Substitutions in an antibody Fv modelled against a bacterial glutaredoxin domain-containing protein

The target was a glutaredoxin domain-containing protein from bacteria: MAAKVEIYGTSFCRHCLAARQLLDARQIDYTEYLIDLMPLERAEMLRRCGRKKVPQILINNLAIGGDEDLMALDATGELDRLLSQS

The starting antibody Fv, numbered sequentially along each chain, was: VH: QVQLVQSGAEVKKPGSSVKVSCKASGGIFSNFIISWVRQAPGQGLEWMGGIDASDGETNYAQKFQGRVTITADESTSTAYMELSSLRSEDTAVYYCARQKLPDEDEKTRSSFKLDIWGQGTTVTVSS VL: QSALTQPASVSASPGQSITISCTGTSSDIGRYNYVSWYQQHPGKAPKLLIFDVSKRPSGVSHRFSGSKSGNTASLTISGLQAEDEADYYCASLSTSGPIVFGTGTKVTVL

Modelled complex:
């Protein structure tokens, strides 16, 4: 099964843009929650990720951090491993 | 009611810089994203970049990355856009426009819109 | 990031309806329901007409309506009036930038 990838972000944030662009470049499907446009998702992000700042990325319900954490996982090949887990 | 009032027209030489101000009256400035949009004569609207007034985070269109600097001063409720290394093709009207972000406690779905615009600032670049 | 594609001009007689298309991609209009439309009279700042695809701000005539299907958003002006003669721009949220504008459409009332 394909991994479940989710991003909490905002419509404006450049770090959120960076996360989206990395995932799009890797052709990874993701669900996006824009907490500036969907305010109830702000509380859900805090509950799931323990953080108030965007972006917050989850892979198979595991909070992996923000865009820099995603880039680090990609650079080491660990992103592919996380995406292959079910 | 929120208004955005911009600084006056500028005439500049190639190679110089221009700094345009955008002063907000009304509303809570820290809830604004201020975008800068330009329009060359006879041309369409082009987004240059913007700033989240709450934390100073900026986002720039790739075309302007390296030449544009956008700042905000919460104490004066004013955003600024500075464009450097001016060329004749930078001759345009420069607008600021606002997107209002919901308050922290707001539970209603917000909207994506530029609902308030400044009057525009004409910048002419000529030798 | 490419501008959203709009027809350069549309014209009709008073009382008719017109529709302005705004075509993007699966990275903007096709992905998000966050499309807005702006009216600009000569020498004036743009004015918001439609947001979130189809919603009208307070004070905007019910003659303006918006919709989208796939990668194309549409603005419809019914009961065309002389004051509707203006330029019209769409805008969308995009994965490649927070705002992408359309190329603009000049509406002429014959």
């Amino acid at each position: 099964m394909a991994a479940k990838v989710e991003i909490y972000g905002t419509s404006f944030c450049r770090h959120c843009l960076a996360a989206r662009q990395l995932l799009d470049a890797r052709q990874i499907d993701y669900t996006e929650y824009l907490i500036d446009l969907m305010p109830l998702e702000r509380a859900e992000m805090l509950r799931r990720c323990g953080r108030k700042k965007v972006p917050q990325i989850l892979i198979n319900n595991l909070a992996i951090g923000g865009d820099e954490d995603l880039m680090a996982l990609d650079a080491t090949g660990e992103l592919d491993r996380l995406l292959s887990q079910s | 009611q929120v208004q955005l009032v911009q600084s006056g027209a500028e005439v500049k030489k190639p190679g110089s810089s221009v700094k345009v101000s955008c002063k907000a009256s009304g509303g809570i400035f820290s809830n604004f994203i201020i975008s800068w949009v330009r329009q060359a004569p006879g041309q369409g609207l082009e987004w240059m970049g913007g700033i989240d007034a709450s934390d100073g985070e900026t986002n720039y269109a790739q075309k302007f990355q390296g030449r544009v600097t956008i700042t905000a001063d919460e104490s004066t409720s004013t955003a600024y856009m500075e464009l450097s290394s001016l060329r004749s093709e930078d001759t345009a009207v420069y607008y600021c426009a606002r997107q209002k972000l919901p308050d922290e406690d707001e539970k209603t779905r917000s909207s994506f819109k530029l609902d308030i615009w400044g009057q525009g600032t004409t910048v002419t670049v000529s030798s | 990031q490419s501008a959203l594609t709009q027809p350069a001009s549309v014209s009709a007689s008073p009382g008719q309806s017109i529709t302005i298309s705004c075509t993007g991609t699966s990275s903007d209009i096709g992905r998000y329901n966050y499309v807005s439309w702006y009216q600009q009279h000569p020498g004036k700042a743009p004015k918001l007409l439609i947001f979130d695809v189809s919603k009208r701000p307070s004070g905007v005539s019910h003659r303006f309506s918006g919709s989208k299907s796939g990668n194309t958003a549409s603005l419809t002006i019914s009961g065309l009036q002389a004051e509707d003669e203006a330029d019209y721009y769409c805008a969308s949220l995009s994965t490649s930038g927070p705002i992408v504008f359309g190329t603009g459409t000049k509406v002429t009332v014959l």

Every structure and every verdict on binding here came from computation, and none from experiment.

1. We began with heavy-chain S110N, in CDR-H3, which gave a predicted gain. The serine had rested against target L37 and shared a main-chain to main-chain hydrogen bond with it, and the asparagine did exactly the same. A bond between backbones needs no particular side chain, so its survival was unsurprising, but the contacts did not explain why the larger amide ranked higher. The mutant became the working design.

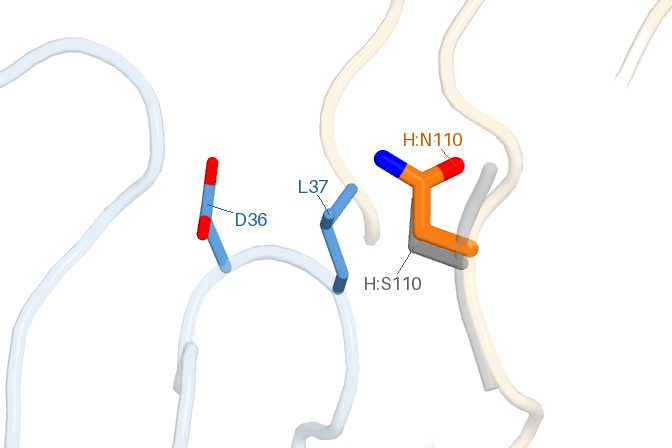
Heavy-chain S110N is shown beside target D36 and L37, with the old side chain in gray, the new one in orange and the target residues in blue. In every panel, a dashed line is a polar contact in that particular model; the text follows the consensus of the predictions, so the two can differ.

2. Next came light-chain S94M/S96W, in CDR-L3, and this mutant ranked far lower than the working design. Light-chain S94 had only grazed target L17 and R20, while light-chain S96 had grazed target L17 and Q21. With methionine and tryptophan in their places, the antibody could not be placed reliably on the target, so there were no new contacts to read. The loop may have lacked room for so much bulk beside the target helix, although the pair could not tell us which substitution was responsible. Both serines stayed.

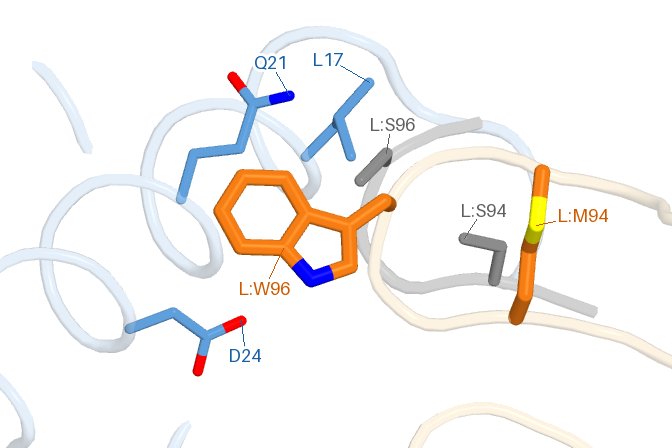
Light-chain S94M/S96W is shown with target L17, Q21 and D24.

3. Light-chain G97E, in the same loop, left the ranking essentially unchanged. The glycine had made only glancing contact with target L17, and so did the glutamate. A carboxylate has little to offer a leucine, and the position seemed to accommodate the longer side chain without finding a use for its charge. The working design kept its glycine.

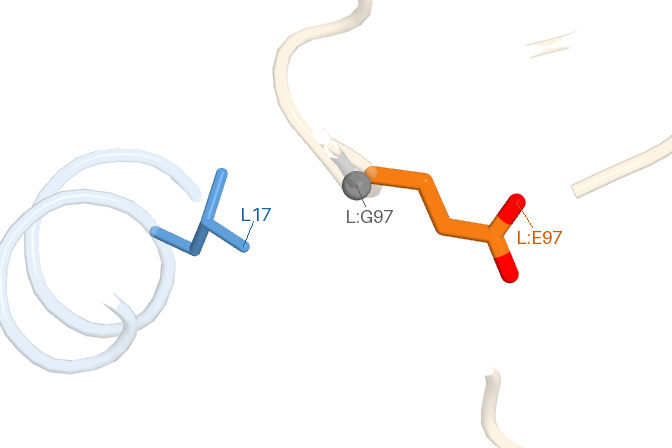
Light-chain G97E appears next to target L17.

4. With heavy-chain G50R, in CDR-H2, we saw a large predicted loss. The glycine had been just within reach of target F12, a ring that heavy-chain I33, D52 and N59 and light-chain P98 had surrounded from the start. The arginine mutant yielded no trustworthy arrangement of the complex. A plausible reading was that a long, charged side chain crowded the space around that ring, which glycine had left open. The substitution was dropped.

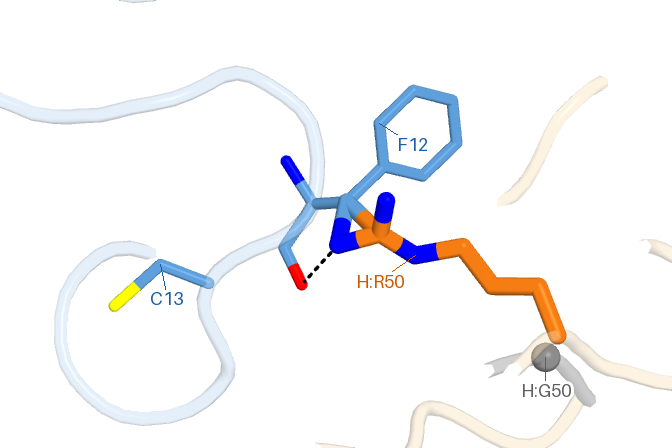
Heavy-chain G50R is drawn with target F12 and C13.

5. Heavy-chain Q99R, at the base of CDR-H3, ranked higher. The glutamine had lain near target S11, D36 and L37 while hardly engaging them. Arginine formed a hydrogen bond to target S11 and a salt bridge with target D36. Its extra reach and positive charge probably suited this polar, acidic spot well enough to outweigh a hydrogen bond lost elsewhere, between light-chain T95 and target D24. Arginine had thus fared very differently at heavy-chain positions 50 and 99, a reminder that a side chain's value depends on its surroundings. The substitution joined heavy-chain S110N in the working design.

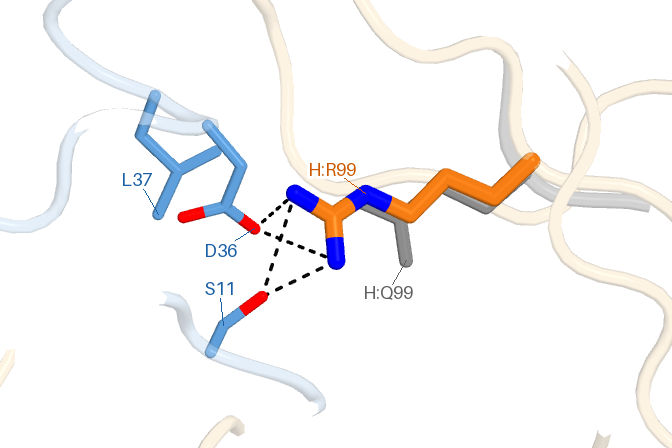
Heavy-chain Q99R is shown with target S11, D36 and L37.

6. Heavy-chain E57D, in CDR-H2, made no appreciable difference to the prediction. In the working design the glutamate formed a salt bridge with target R14, whereas the aspartate, shorter by a methylene, merely brushed target F12, C13 and R14. Elsewhere, light-chain R31 switched its salt bridge from target E32 to target D24 and stopped leaning on target Y30. Either these changes balanced out or the bridge to target R14 contributed little. The glutamate was retained.

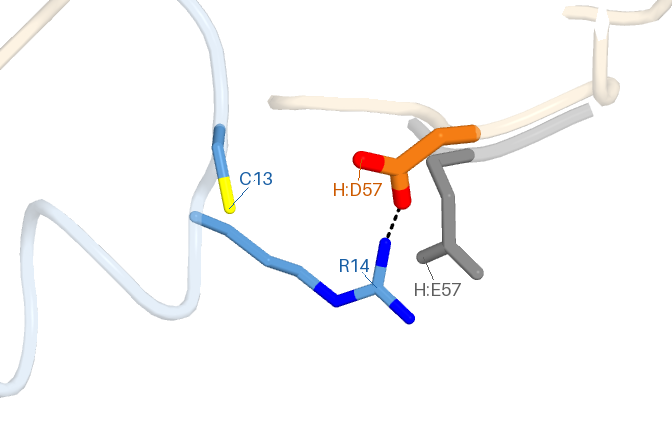
Heavy-chain E57D appears beside target C13 and R14.

7. A large predicted loss followed light-chain Y32N, in CDR-L1. The tyrosine had hydrogen-bonded to target E32 and lain against both target E32 and L34, on a strand. Asparagine kept no consistent contact with the target. It can form hydrogen bonds too, but presumably it was too short to reach and could not replace the broad face of a ring. Elsewhere, light-chain T95 regained its hydrogen bond to target D24, and heavy-chain E57 traded its salt bridge with target R14 for a hydrogen bond to that residue's backbone. The tyrosine stayed.

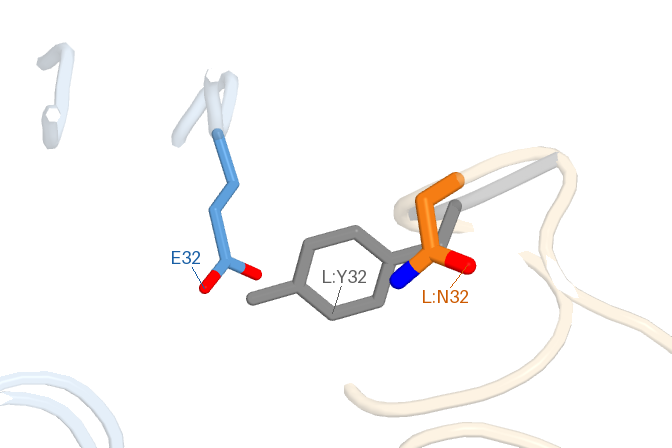
Light-chain Y32N is shown with target E32, with the old binder laid onto the new pose.

8. The mutant combining heavy-chain I33F with light-chain S94L ranked about level with the working design. In CDR-H1, phenylalanine sat against target F12 as isoleucine had. In CDR-L3, the serine's faint contact with target R20 gave way to a leucine with no lasting partner. Heavy-chain L101 came against target F12 while heavy-chain N59 ceased to pack there, and light-chain T95 gained a backbone hydrogen bond to target R20. The site around target F12 appeared to accept either hydrophobic side chain, with contacts reshuffled for no net benefit. Neither substitution was carried forward.

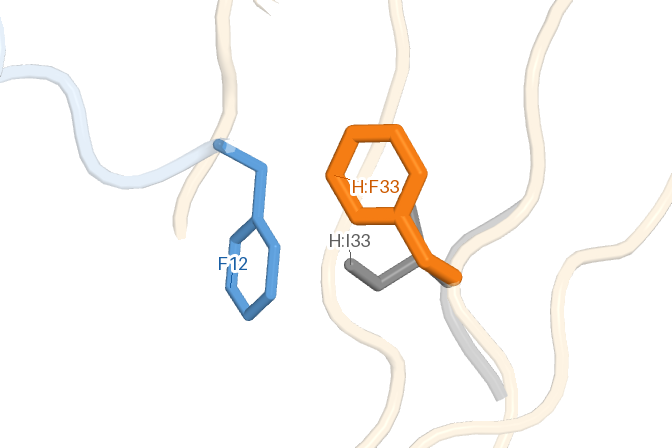
Heavy-chain I33F is drawn beside target F12.

9. Heavy-chain R99N ranked far lower. The arginine's hydrogen bond to target S11 and its salt bridge with target D36 both disappeared, and asparagine found nothing steady in their place. A new hydrogen bond from heavy-chain E57 to the backbone of target R14 did not make up the difference. Glutamine and asparagine, both neutral and shorter, had now each ranked below arginine here, suggesting that the position needed length, positive charge or both. Arginine remained in the working design.

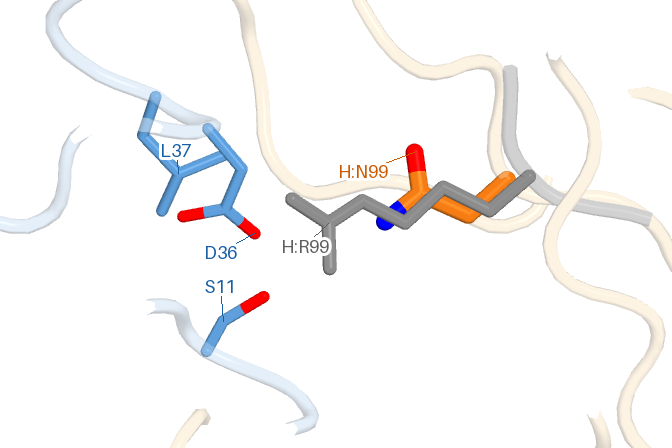
Heavy-chain R99N is shown with target S11, D36 and L37.

10. For heavy-chain I28T, in CDR-H1, the prediction was about the same as before. Neither the isoleucine nor the threonine engaged the target in any sustained way. Exchanging a hydrophobic side chain for a smaller, polar one probably mattered little because the position lay outside the interface. Light-chain R31 lost its packing against target Y30, at no evident cost. The isoleucine was kept.

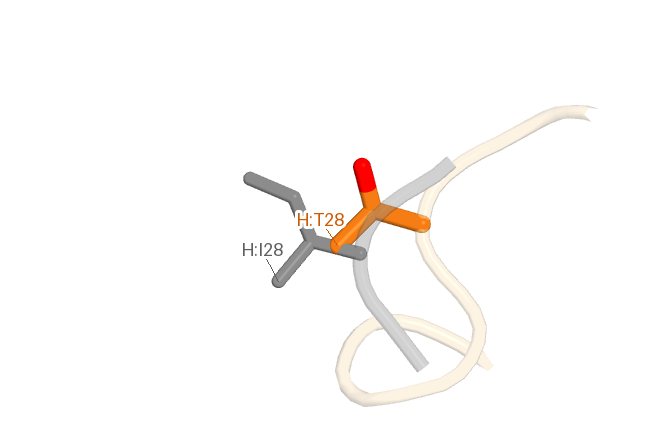
Heavy-chain I28T is shown with no target residue close enough to be drawn.

11. Light-chain Y32N/Y34Q, both in CDR-L1, brought a large predicted loss. Once again the asparagine gave up the tyrosine's hold on target E32 and L34, while the glutamine still lay against target L37, as light-chain Y34 had. Heavy-chain F112 also met target L37, light-chain R31 moved its salt bridge from target E32 to D24, and heavy-chain E57 exchanged its bridge with target R14 for a bond to that residue's backbone. Light-chain Y32N had already done badly alone and could account for the result, leaving the effect of light-chain Y34Q uncertain. Both tyrosines stayed.

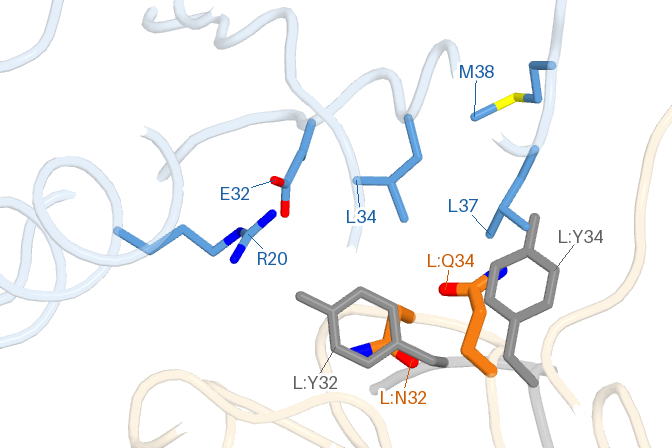
Light-chain Y32N/Y34Q appears with target R20, E32, L34, L37 and M38.

12. Light-chain P98G, in CDR-L3, ranked far below the working design. The proline had pressed against target F12, and glycine made no dependable contact. Other loops changed too: heavy-chain T58 lost its backbone hydrogen bond to target R14, heavy-chain E57 went from a salt bridge with that arginine to a bond with its backbone, and light-chain R31 no longer rested on target Y30. Proline supplies both a nonpolar surface and a constrained backbone, and losing either could have unsettled the fit. The substitution was discarded.

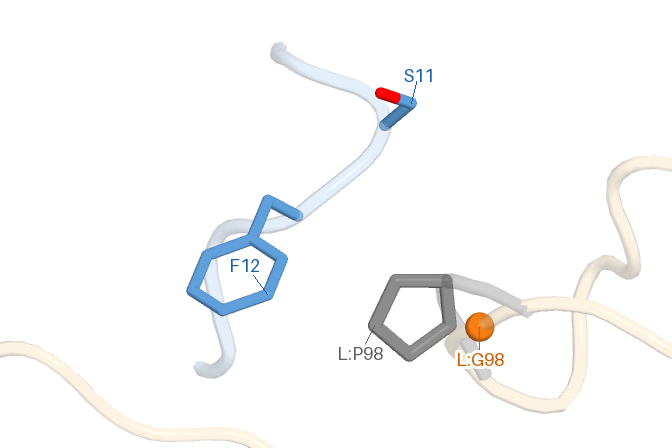
Light-chain P98G is drawn with target S11 and F12.

13. Heavy-chain S111G together with light-chain T95S produced a predicted gain. In CDR-H3, glycine skimmed target L37 just as serine had. In CDR-L3, threonine had been loosely in touch with target L17, R20, Q21, D24 and Y30, whereas serine made a backbone hydrogen bond to target R20. Heavy-chain R109 also settled against target P39, while heavy-chain N110 lost its main-chain bond with target L37. The smaller residues may have let the loops seat more comfortably, but neither was tried alone, so the credit belonged to the pair. Both entered the working design.

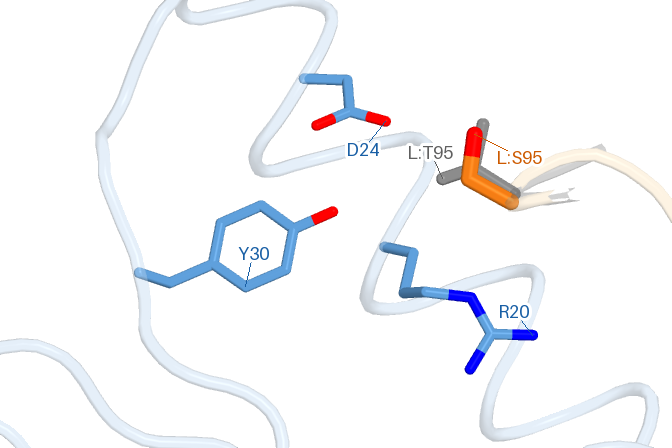
Light-chain T95S is shown with target R20, D24 and Y30.

14. Heavy-chain D52L/E57W, in CDR-H2, ranked much lower. Leucine lay against target F12 as the aspartate had, and tryptophan spread across target F12, C13, R14 and L17 in place of the glutamate's salt bridge with target R14. Meanwhile, heavy-chain T58 lost its backbone hydrogen bond to target R14, heavy-chain N59 lost its bond to the backbone of target F12, and light-chain Y32 stopped packing against target E32. The added hydrophobic bulk apparently disturbed polar contacts worth more than the new packing, though we could not assign that to either substitution. Both acidic residues were retained.

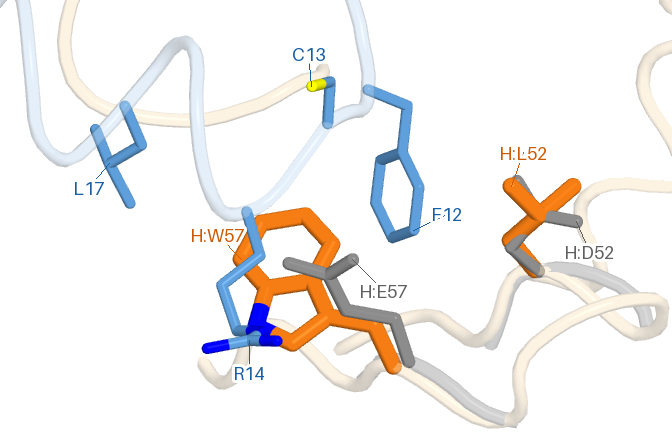
Heavy-chain D52L/E57W is shown with target F12, C13, R14 and L17, with the old binder laid onto the new pose.

15. Heavy-chain E57D came up again, now on the updated working design, and the ranking held roughly steady. This time the aspartate preserved the glutamate's salt bridge with target R14. The substitution had therefore been neutral both with and without the bridge, which suggested that this contact counted for less than its presence might imply. The glutamate stayed in place.

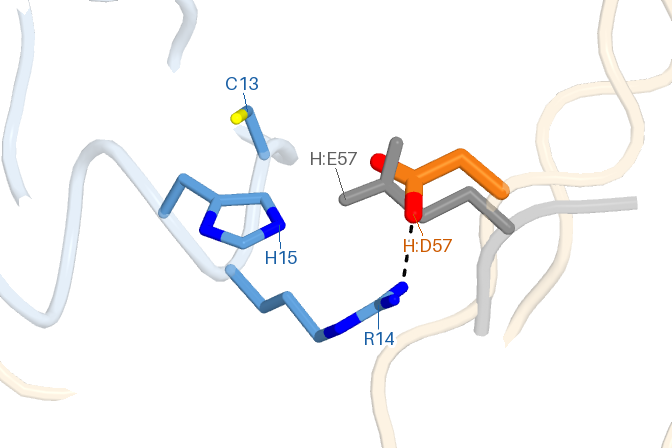
Heavy-chain E57D appears with target C13, R14 and H15.

16. Pairing heavy-chain D103Y with light-chain Y32F led to a large predicted loss. The CDR-H3 position had no persistent target contact as either aspartate or tyrosine. In CDR-L1, phenylalanine still lay against target L34 but lost both the hydrogen bond and the packing with target E32. Light-chain S95 also lost its backbone bond to target R20, while heavy-chain R109 gained contact with target L37 and light-chain Y34 with target L34. The missing hydroxyl was the likeliest cause, in keeping with the asparagine mutants, although an indirect effect of heavy-chain D103Y could not be excluded. Neither substitution was kept.

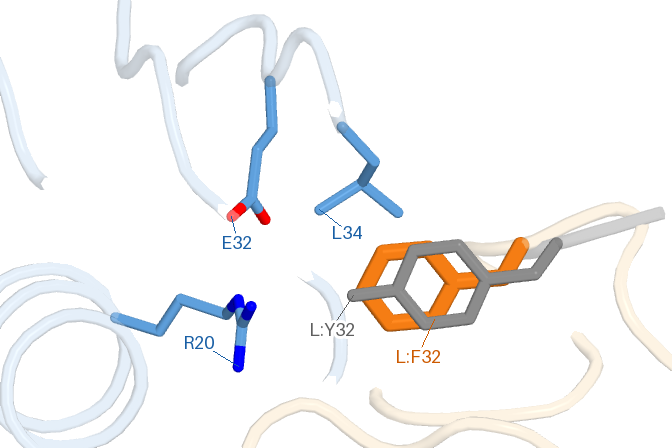
Light-chain Y32F is drawn with target R20, E32 and L34.

The best design overall was mutant 13, which carried heavy-chain Q99R/S110N/S111G and light-chain T95S. It ranked far higher than the starting antibody, and its interface was predicted with confidence.

Its sequence was: VH: QVQLVQSGAEVKKPGSSVKVSCKASGGIFSNFIISWVRQAPGQGLEWMGGIDASDGETNYAQKFQGRVTITADESTSTAYMELSSLRSEDTAVYYCARRKLPDEDEKTRNGFKLDIWGQGTTVTVSS VL: QSALTQPASVSASPGQSITISCTGTSSDIGRYNYVSWYQQHPGKAPKLLIFDVSKRPSGVSHRFSGSKSGNTASLTISGLQAEDEADYYCASLSSSGPIVFGTGTKVTVL

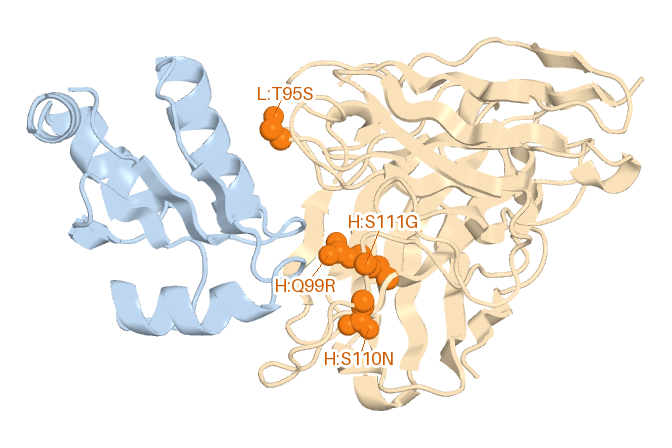
The whole final complex is shown with the target in pale blue, the binder in pale orange and the side chains that differ from the start as orange spheres.

So what did this target want from a binder? The predictions favored arginine at heavy-chain 99, reaching target S11 and D36, and tyrosine at light-chain 32, offering a ring to target L34 and a hydroxyl to target E32. Around target F12, they favored proline at light-chain 98, the room left by glycine at heavy-chain 50, and a hydrophobic residue at heavy-chain 33, where isoleucine and phenylalanine both appeared to serve. They also preferred asparagine at heavy-chain 110 and, as a pair, glycine at heavy-chain 111 with serine at light-chain 95. Either acidic residue was acceptable at heavy-chain 57, near target R14. The final model included salt bridges from heavy-chain E104 to target K52 and from light-chain R31 to target D24, though no mutant tested those positions.

The predictions argued against short amides at heavy-chain 99 or light-chain 32, arginine at heavy-chain 50 and glycine at light-chain 98. They also disfavored bulky hydrophobic pairs at light-chain 94 and 96 or heavy-chain 52 and 57. On the whole, they favored well-placed polar contacts and an undisturbed fit around target F12 over added hydrophobic bulk.